Designing a minibinder against a Bellilinea cyclic nucleotide-binding domain-containing protein

Target sequence: MSTAEFRNFSIFEGLSPAKIEWLASQFEQQWLPANHTIFRQGDSADYLYLLATGKVIIRYKPYDGPPLTVATIQPGEIFGWSAVLGRHIYTSAAVTLEPSRLYRILGSRLQTVCDECPETGAMLYQRLARVAGEQKKTFAYRERVVAGTDFQYG

Starting binder sequence: LADFVNELPQAIRNGGKPPTFDEDYVLDEDDPMDRESLLKYLRRYRRQILALMKKEGFSAEQRALAKKVMIAAFKKYVKKRLGEDVTDEDLEN

Computed backbone of the complex, before any changes:
Amino acid sequence: MSTAEFRNFSIFEGLSPAKIEWLASQFEQQWLPANHTIFRQGDSADYLYLLATGKVIIRYKPYDGPPLTVATIQPGEIFGWSAVLGRHIYTSAAVTLEPSRLYRILGSRLQTVCDECPETGAMLYQRLARVAGEQKKTFAYRERVVAGTDFQYG
Amino acid sequence: LADFVNELPQAIRNGGKPPTFDEDYVLDEDDPMDRESLLKYLRRYRRQILALMKKEGFSAEQRALAKKVMIAAFKKYVKKRLGEDVTDEDLEN
Repeated sequence: MSTAEFRNFSIFEGLSPAKIEWLASQFEQQWLPANHTIFRQGDSADYLYLLATGKVIIRYKPYDGPPLTVATIQPGEIFGWSAVLGRHIYTSAAVTLEPSRLYRILGSRLQTVCDECPETGAMLYQRLARVAGEQKKTFAYRERVVAGTDFQYG
Repeated sequence: LADFVNELPQAIRNGGKPPTFDEDYVLDEDDPMDRESLLKYLRRYRRQILALMKKEGFSAEQRALAKKVMIAAFKKYVKKRLGEDVTDEDLEN
């Protein structure tokens, strides 16, 4: 929809206005109420998401424990990267905390788009891998801190 | 239903015929299974979407169209999920 809004996402930084306009046309926009489940842990990971307004939490349910909030997604951030990286299964749930507007793209569509423009595609995948690595690191750290706290109490 | 409702404001902004909810949409496992909880959930859903549309500059006419389309879709959804007919009044506050 809005190409100006797309410039605010850091993964598109440095792209020409024409490339941003083309990329923006590939995304669908969604309008969600609060407390809406966007995807569940274990679901087939079909979509990558960009949060435009609102707030989204990432929840992880350990096998034998209560769900844990492992990340809070702010406007301008991405989530659901399993759709484009890894095994195409969401490893956590995503739920809106407040009414939210977001963009989404099928991972297969993003791959096609990136294949059509290999230089831009390589750059986008590198940026996505960096974000995914940072989120995995934060997730692993928070899980370890919670588990360490549980061991200390139990 | 969620995919239909969540994309409705963009379809209205683009113009043309408003989309119609097709009964082949997949049911959302998280939606309530009892009548009263489902109606409360759908009313809240509608109100929050309309409030977002107002915040984002949709006209009164566009929001009225969205409301009408959502109510029609919600009636079909309640019928599919619970086997029950509901009225427009059941879905309006």

All structures and outcomes here are computed predictions about the binding interface, not measurements.

Trial 1. Problem: Were the binder to carry R44E, in helix 2, how would it fare against the starting design? Solution: Likely better. The starting design has no reliable placement on the target, whereas this variant does. Binder E44 makes no consistent target contact, so the charge reversal may act indirectly. The variant becomes the parent sequence, the best design so far, on which the next trial builds.

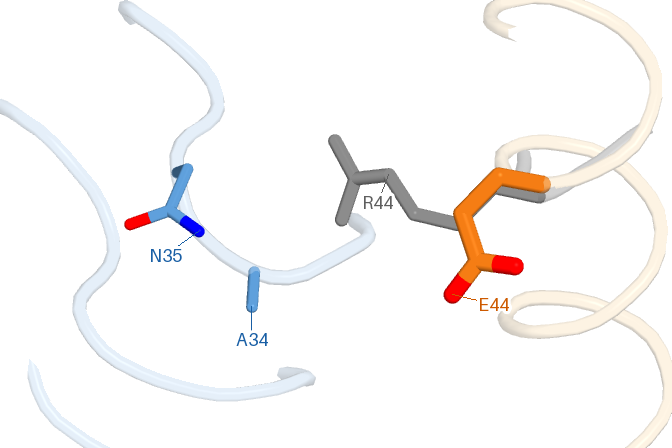
R44E is shown with target A34 and N35, with the old side chain gray, the new one orange and target residues blue. In every panel, a dashed line is a polar contact in that particular model; some don't hold up in repeat predictions, and the text doesn't count them.

Trial 2. Problem: What is the impact of D3P in helix 1, with L52K and E56D in helix 2? Solution: Predicted binding strength falls sharply, and the parent sequence stays. In the parent, binder D3 hydrogen-bonds to target Q30 and pairs with R104, binder L52 rests against target W31, P99 and S100, and binder E56 forms a salt bridge with target R101. The variant cannot be placed reliably. Losing an acid, charging a hydrophobic contact or shortening a salt-bridging side chain could each be responsible.

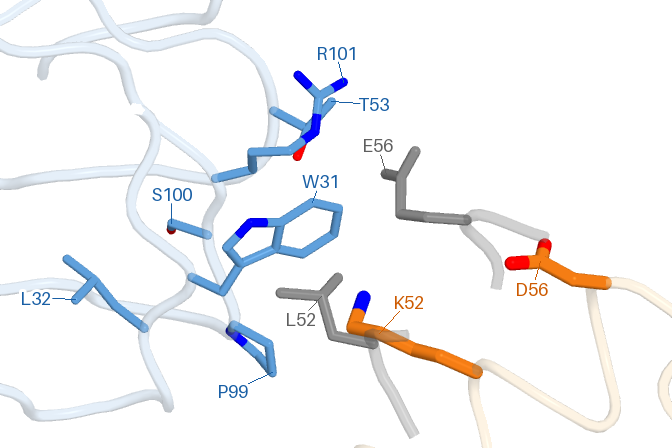
L52K and E56D are overlaid on the parent's pose beside target W31, L32, T53, P99, S100 and R101.

Trial 3. Problem: Are P9V in helix 1 and Q48D in helix 2 expected to enhance or reduce affinity? Solution: They are expected to enhance it greatly, and both are kept. Binder V9 touches target W31 as proline did, and may suit the helix better. Binder D48 retains glutamine's contact with target P33 and hydrogen bond to the A34 backbone, and adds contact with P99. Neither substitution can be credited alone.

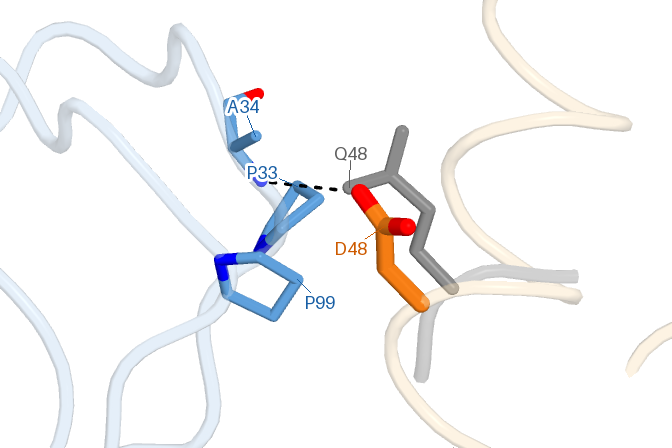
Q48D is shown with target P33, A34 and P99.

Trial 4. Problem: Does a variant with I49W in helix 2 and F58M in a loop outperform the parent sequence? Solution: No, it is predicted to bind far worse and is dropped. Binder I49 lies against target W31 and L32, and binder F58 also meets target W31. The variant finds no dependable binding position, perhaps because tryptophan is too bulky here.

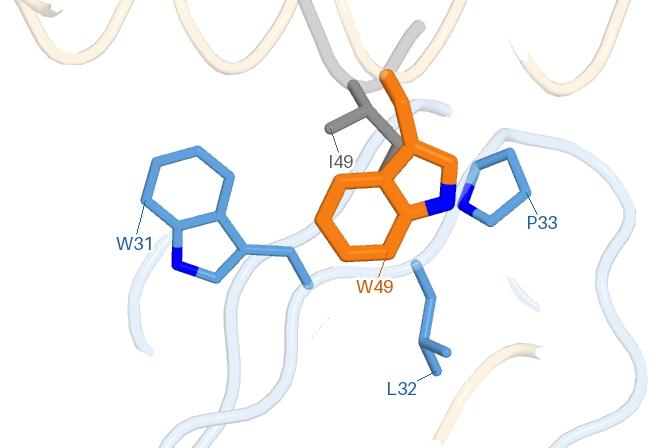
I49W is shown with target W31, L32 and P33.

Trial 5. Problem: If D48I were made in helix 2, would binding suffer? Solution: Yes, predicted binding suffers severely, so binder D48 stays. This substitution alone leaves the binder's placement uncertain. Aspartate and the earlier glutamine both hydrogen-bond to the backbone of target A34. An isoleucine side chain cannot, which suggests that this polar link matters.

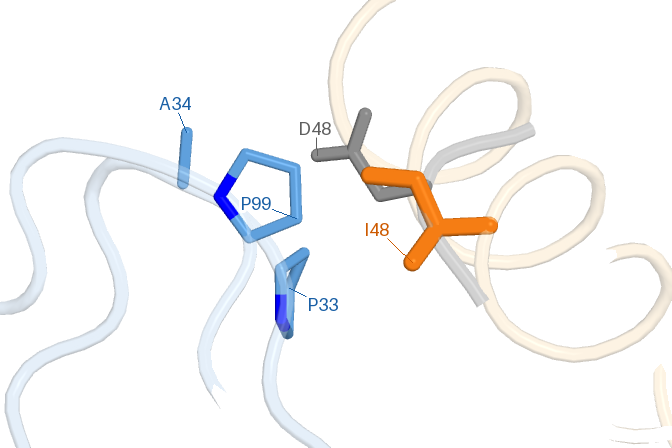
D48I is shown with target P33, A34 and P99.

Trial 6. Problem: Were the binder to carry Y45L, in helix 2, how would it fare? Solution: Likely far worse than the parent sequence, which stands. Both side chains touch target P33, but binder I49 loses contact with target L32, despite new hydrogen bonds elsewhere. An aromatic ring may sit better against proline, though the contacts do not fully explain so large a drop.

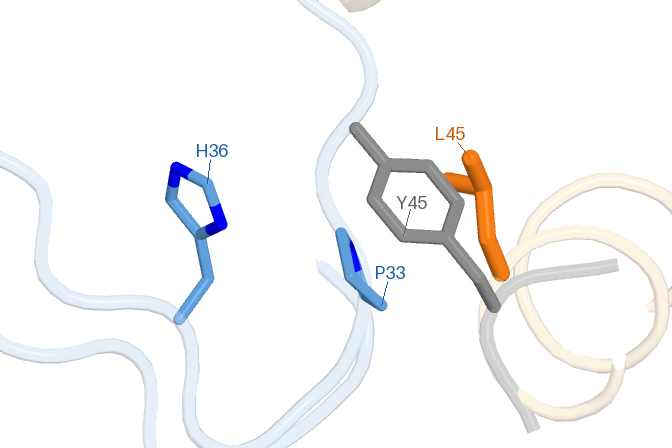
Y45L is shown with target P33 and H36.

Trial 7. Problem: What is the impact of N6S, in helix 1? Solution: Predicted binding strength increases, and the substitution is carried forward. Like asparagine, serine touches target Q30 and hydrogen-bonds to the W31 backbone. Its smaller size may let the helix settle better, since binder D3 gains a hydrogen bond to target Q30, and binder Q10 now reaches target Q29 and W31.

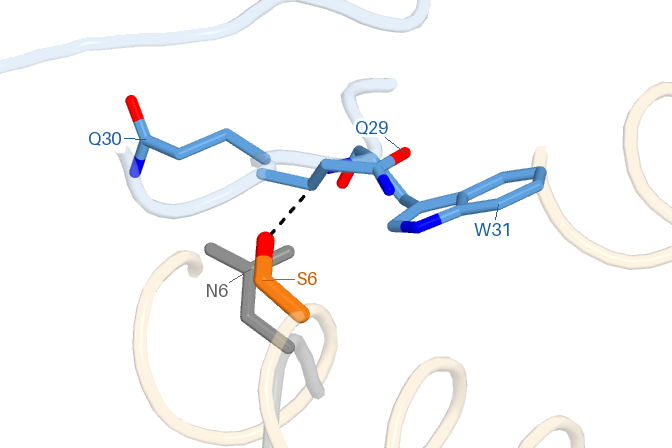
N6S is shown with target Q29, Q30 and W31.

Trial 8. Problem: Are D30E in a loop and E56V in helix 2 expected to enhance or reduce affinity? Solution: They are expected to reduce it greatly, and neither is kept. Binder E30 preserves the salt bridge to target R40 and adds a hydrogen bond to T37. Binder V56 still touches target W31 but loses glutamate's hydrogen bond to T53 and salt bridge to R101, the likelier cause.

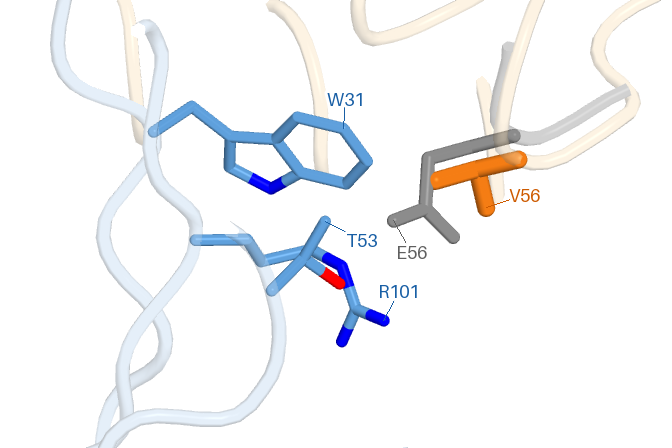
E56V is shown with target W31, T53 and R101.

Trial 9. Problem: Does a variant with the loop substitutions D22T and D24N outperform the parent sequence? Solution: No, they are predicted to perform alike, so the parent stays. Neither position consistently touches the target before or after, which probably makes these charges dispensable.

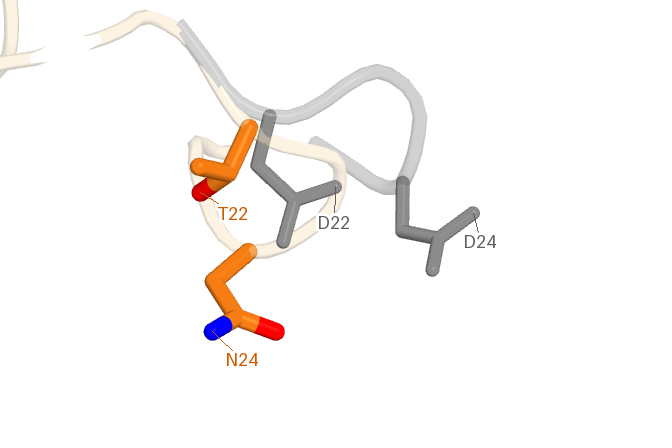
D22T and D24N are shown, with no target residue near enough to draw.

Trial 10. Problem: If R13V in helix 1 and E56W in helix 2 were made, would binding suffer? Solution: Yes, modelled binding suffers heavily, and the pair is discarded. No convincing docked arrangement emerges. In the parent, binder R13 leans on target W31, near the like-charged R101. Valine would remove that repulsion, but tryptophan at binder position 56 adds bulk and cannot form the salt bridge to target R101, which may matter more.

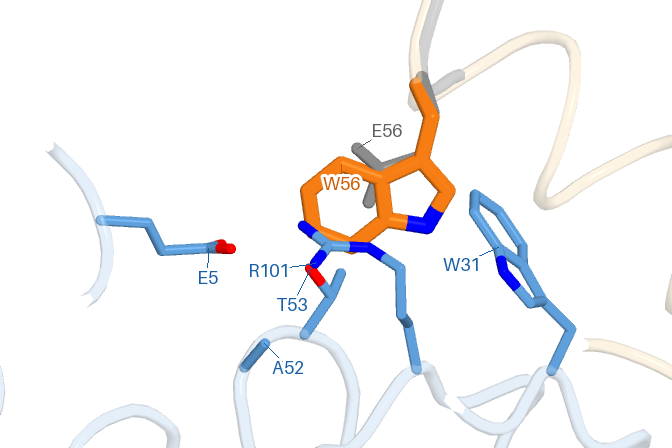
E56W is overlaid on the parent's pose beside target E5, W31, A52, T53 and R101.

Trial 11. Problem: Were the binder to carry R13K in helix 1 and Y41Q in helix 2, how would it fare? Solution: Likely on par with the parent sequence, which is retained. Binder K13 trades arginine's contact with target W31 for a glancing one with Q29, and binder Q41 loses tyrosine's faint contact with target H36. Binder R13 thus seems replaceable, pointing toward E56W as the trouble in trial 10.

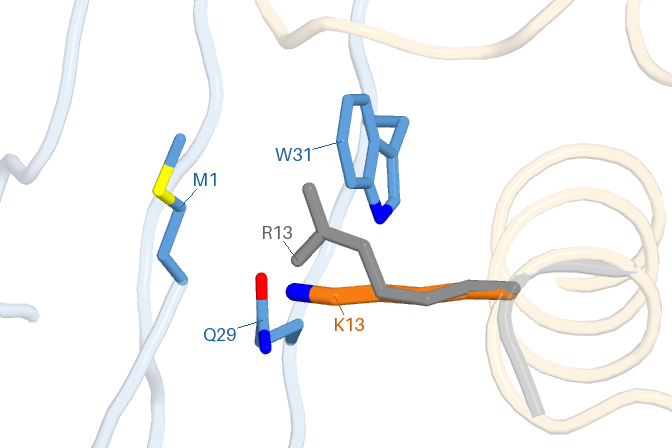
R13K is shown with target M1, Q29 and W31.

Trial 12. Problem: What is the impact of Q10N in helix 1, D31A in a loop and E89A in helix 4? Solution: Predicted binding strength increases, and all three join the parent sequence. Binder N10 keeps the hydrogen bond to target W31 and now hydrogen-bonds to the backbone and side chain of Q29, which glutamine only touched. Neither alanine site holds a target contact, although binder E29 replaces D28 as a partner of target R40, and binder D30 gains a hydrogen bond to target T37. Q10N plausibly contributes but is not tested alone.

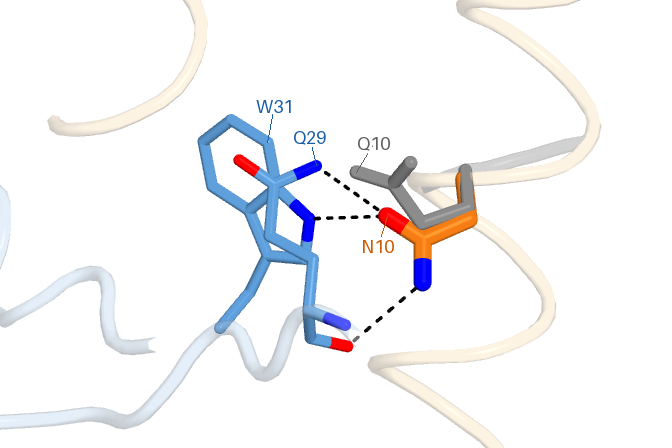
Q10N is shown with target Q29 and W31.

Trial 13. Problem: Are the loop substitutions D30T and F58M expected to enhance or reduce affinity? Solution: They are expected to do neither, and are not adopted. The binder loses its links from D30 to target T37 and R40, and binder M58 only grazes target W31. New contacts from binder L52 and K55, to target R101 and T53 respectively, may compensate. Tolerance of F58M here makes I49W the likelier culprit in trial 4.

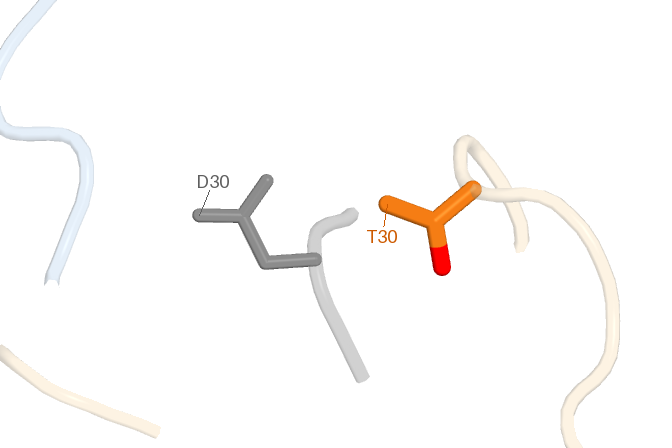
D30T is shown with the parent overlaid on the variant's pose and no target residue near enough to draw.

Trial 14. Problem: Does a variant with S6T and N10E in helix 1 and I49M in helix 2 outperform the parent sequence? Solution: No, it is predicted to underperform and is set aside. Binder T6 and M49 add contact with target W31 and P33 respectively. However, binder E10 lacks asparagine's hydrogen bond to the target Q29 backbone, and binder D3 loses its salt bridge to target R104. The added packing apparently fails to offset such losses.

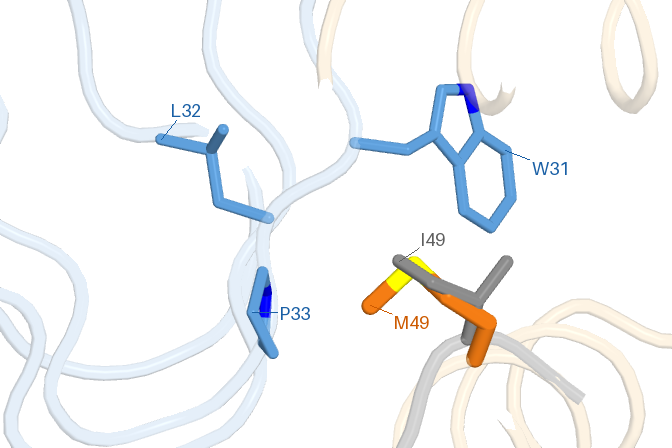
I49M is shown with target W31, L32 and P33.

Trial 15. Problem: If N10E in helix 1 and D48V in helix 2 were made, would binding suffer? Solution: Yes, predicted binding suffers greatly, and the parent sequence stands. The variant has no trustworthy placement. In the parent, binder N10 and D48 hydrogen-bond to the target backbone at Q29 and A34 respectively. Valine probably repeats the problem of isoleucine in trial 5, though N10E may contribute.

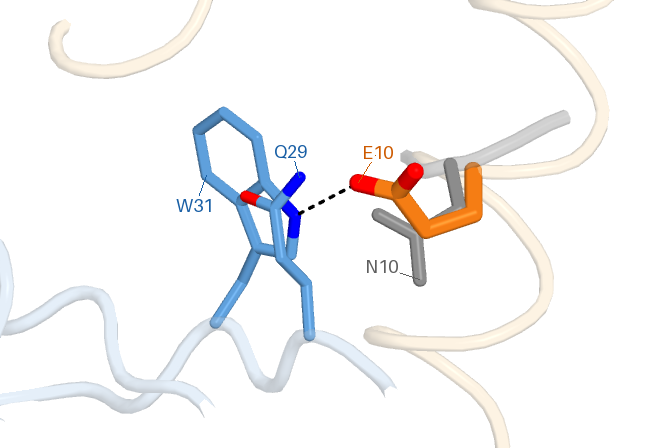
N10E is shown with target Q29 and W31.

The best design overall comes from trial 12 and carries N6S, P9V, Q10N, D31A, R44E, Q48D and E89A. Its interface is confidently modelled, and it is predicted to bind far better than the start.

Final binder sequence: LADFVSELVNAIRNGGKPPTFDEDYVLDEDAPMDRESLLKYLREYRRDILALMKKEGFSAEQRALAKKVMIAAFKKYVKKRLGEDVTDADLEN

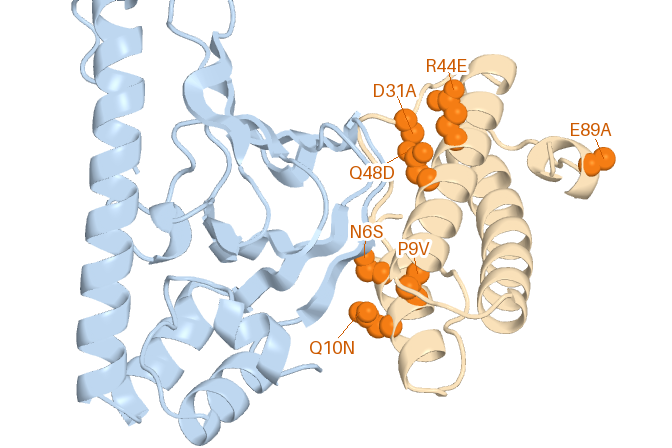
The final complex is shown with the target pale blue, the binder pale orange and side chains that differ from the start as orange spheres.

The predictions favor a binder that covers target W31 and the nearby L32, P33 and P99 with well-fitting hydrophobic side chains. Binder V9, I49, L52 and F58 gather around target W31, while tyrosine at binder position 45 meets target P33 and does much better than leucine.

Around this patch, they favor polar side chains that reach the target's backbone: binder S6 to target W31, binder N10 to target Q29, and binder D48 to target A34. Acids at binder positions 3 and 56 complement target R104 and R101 respectively, whereas the loop's salt bridges to target R40 appear less essential. Glutamate is preferred over arginine at binder position 44, despite making no lasting contact.

The predictions argue against branched hydrophobic residues at binder position 48. Less certainly, because these changes came with others, they also discourage tryptophan at 49, glutamate at 10, proline at 3, lysine at 52 and replacing the glutamate at 56.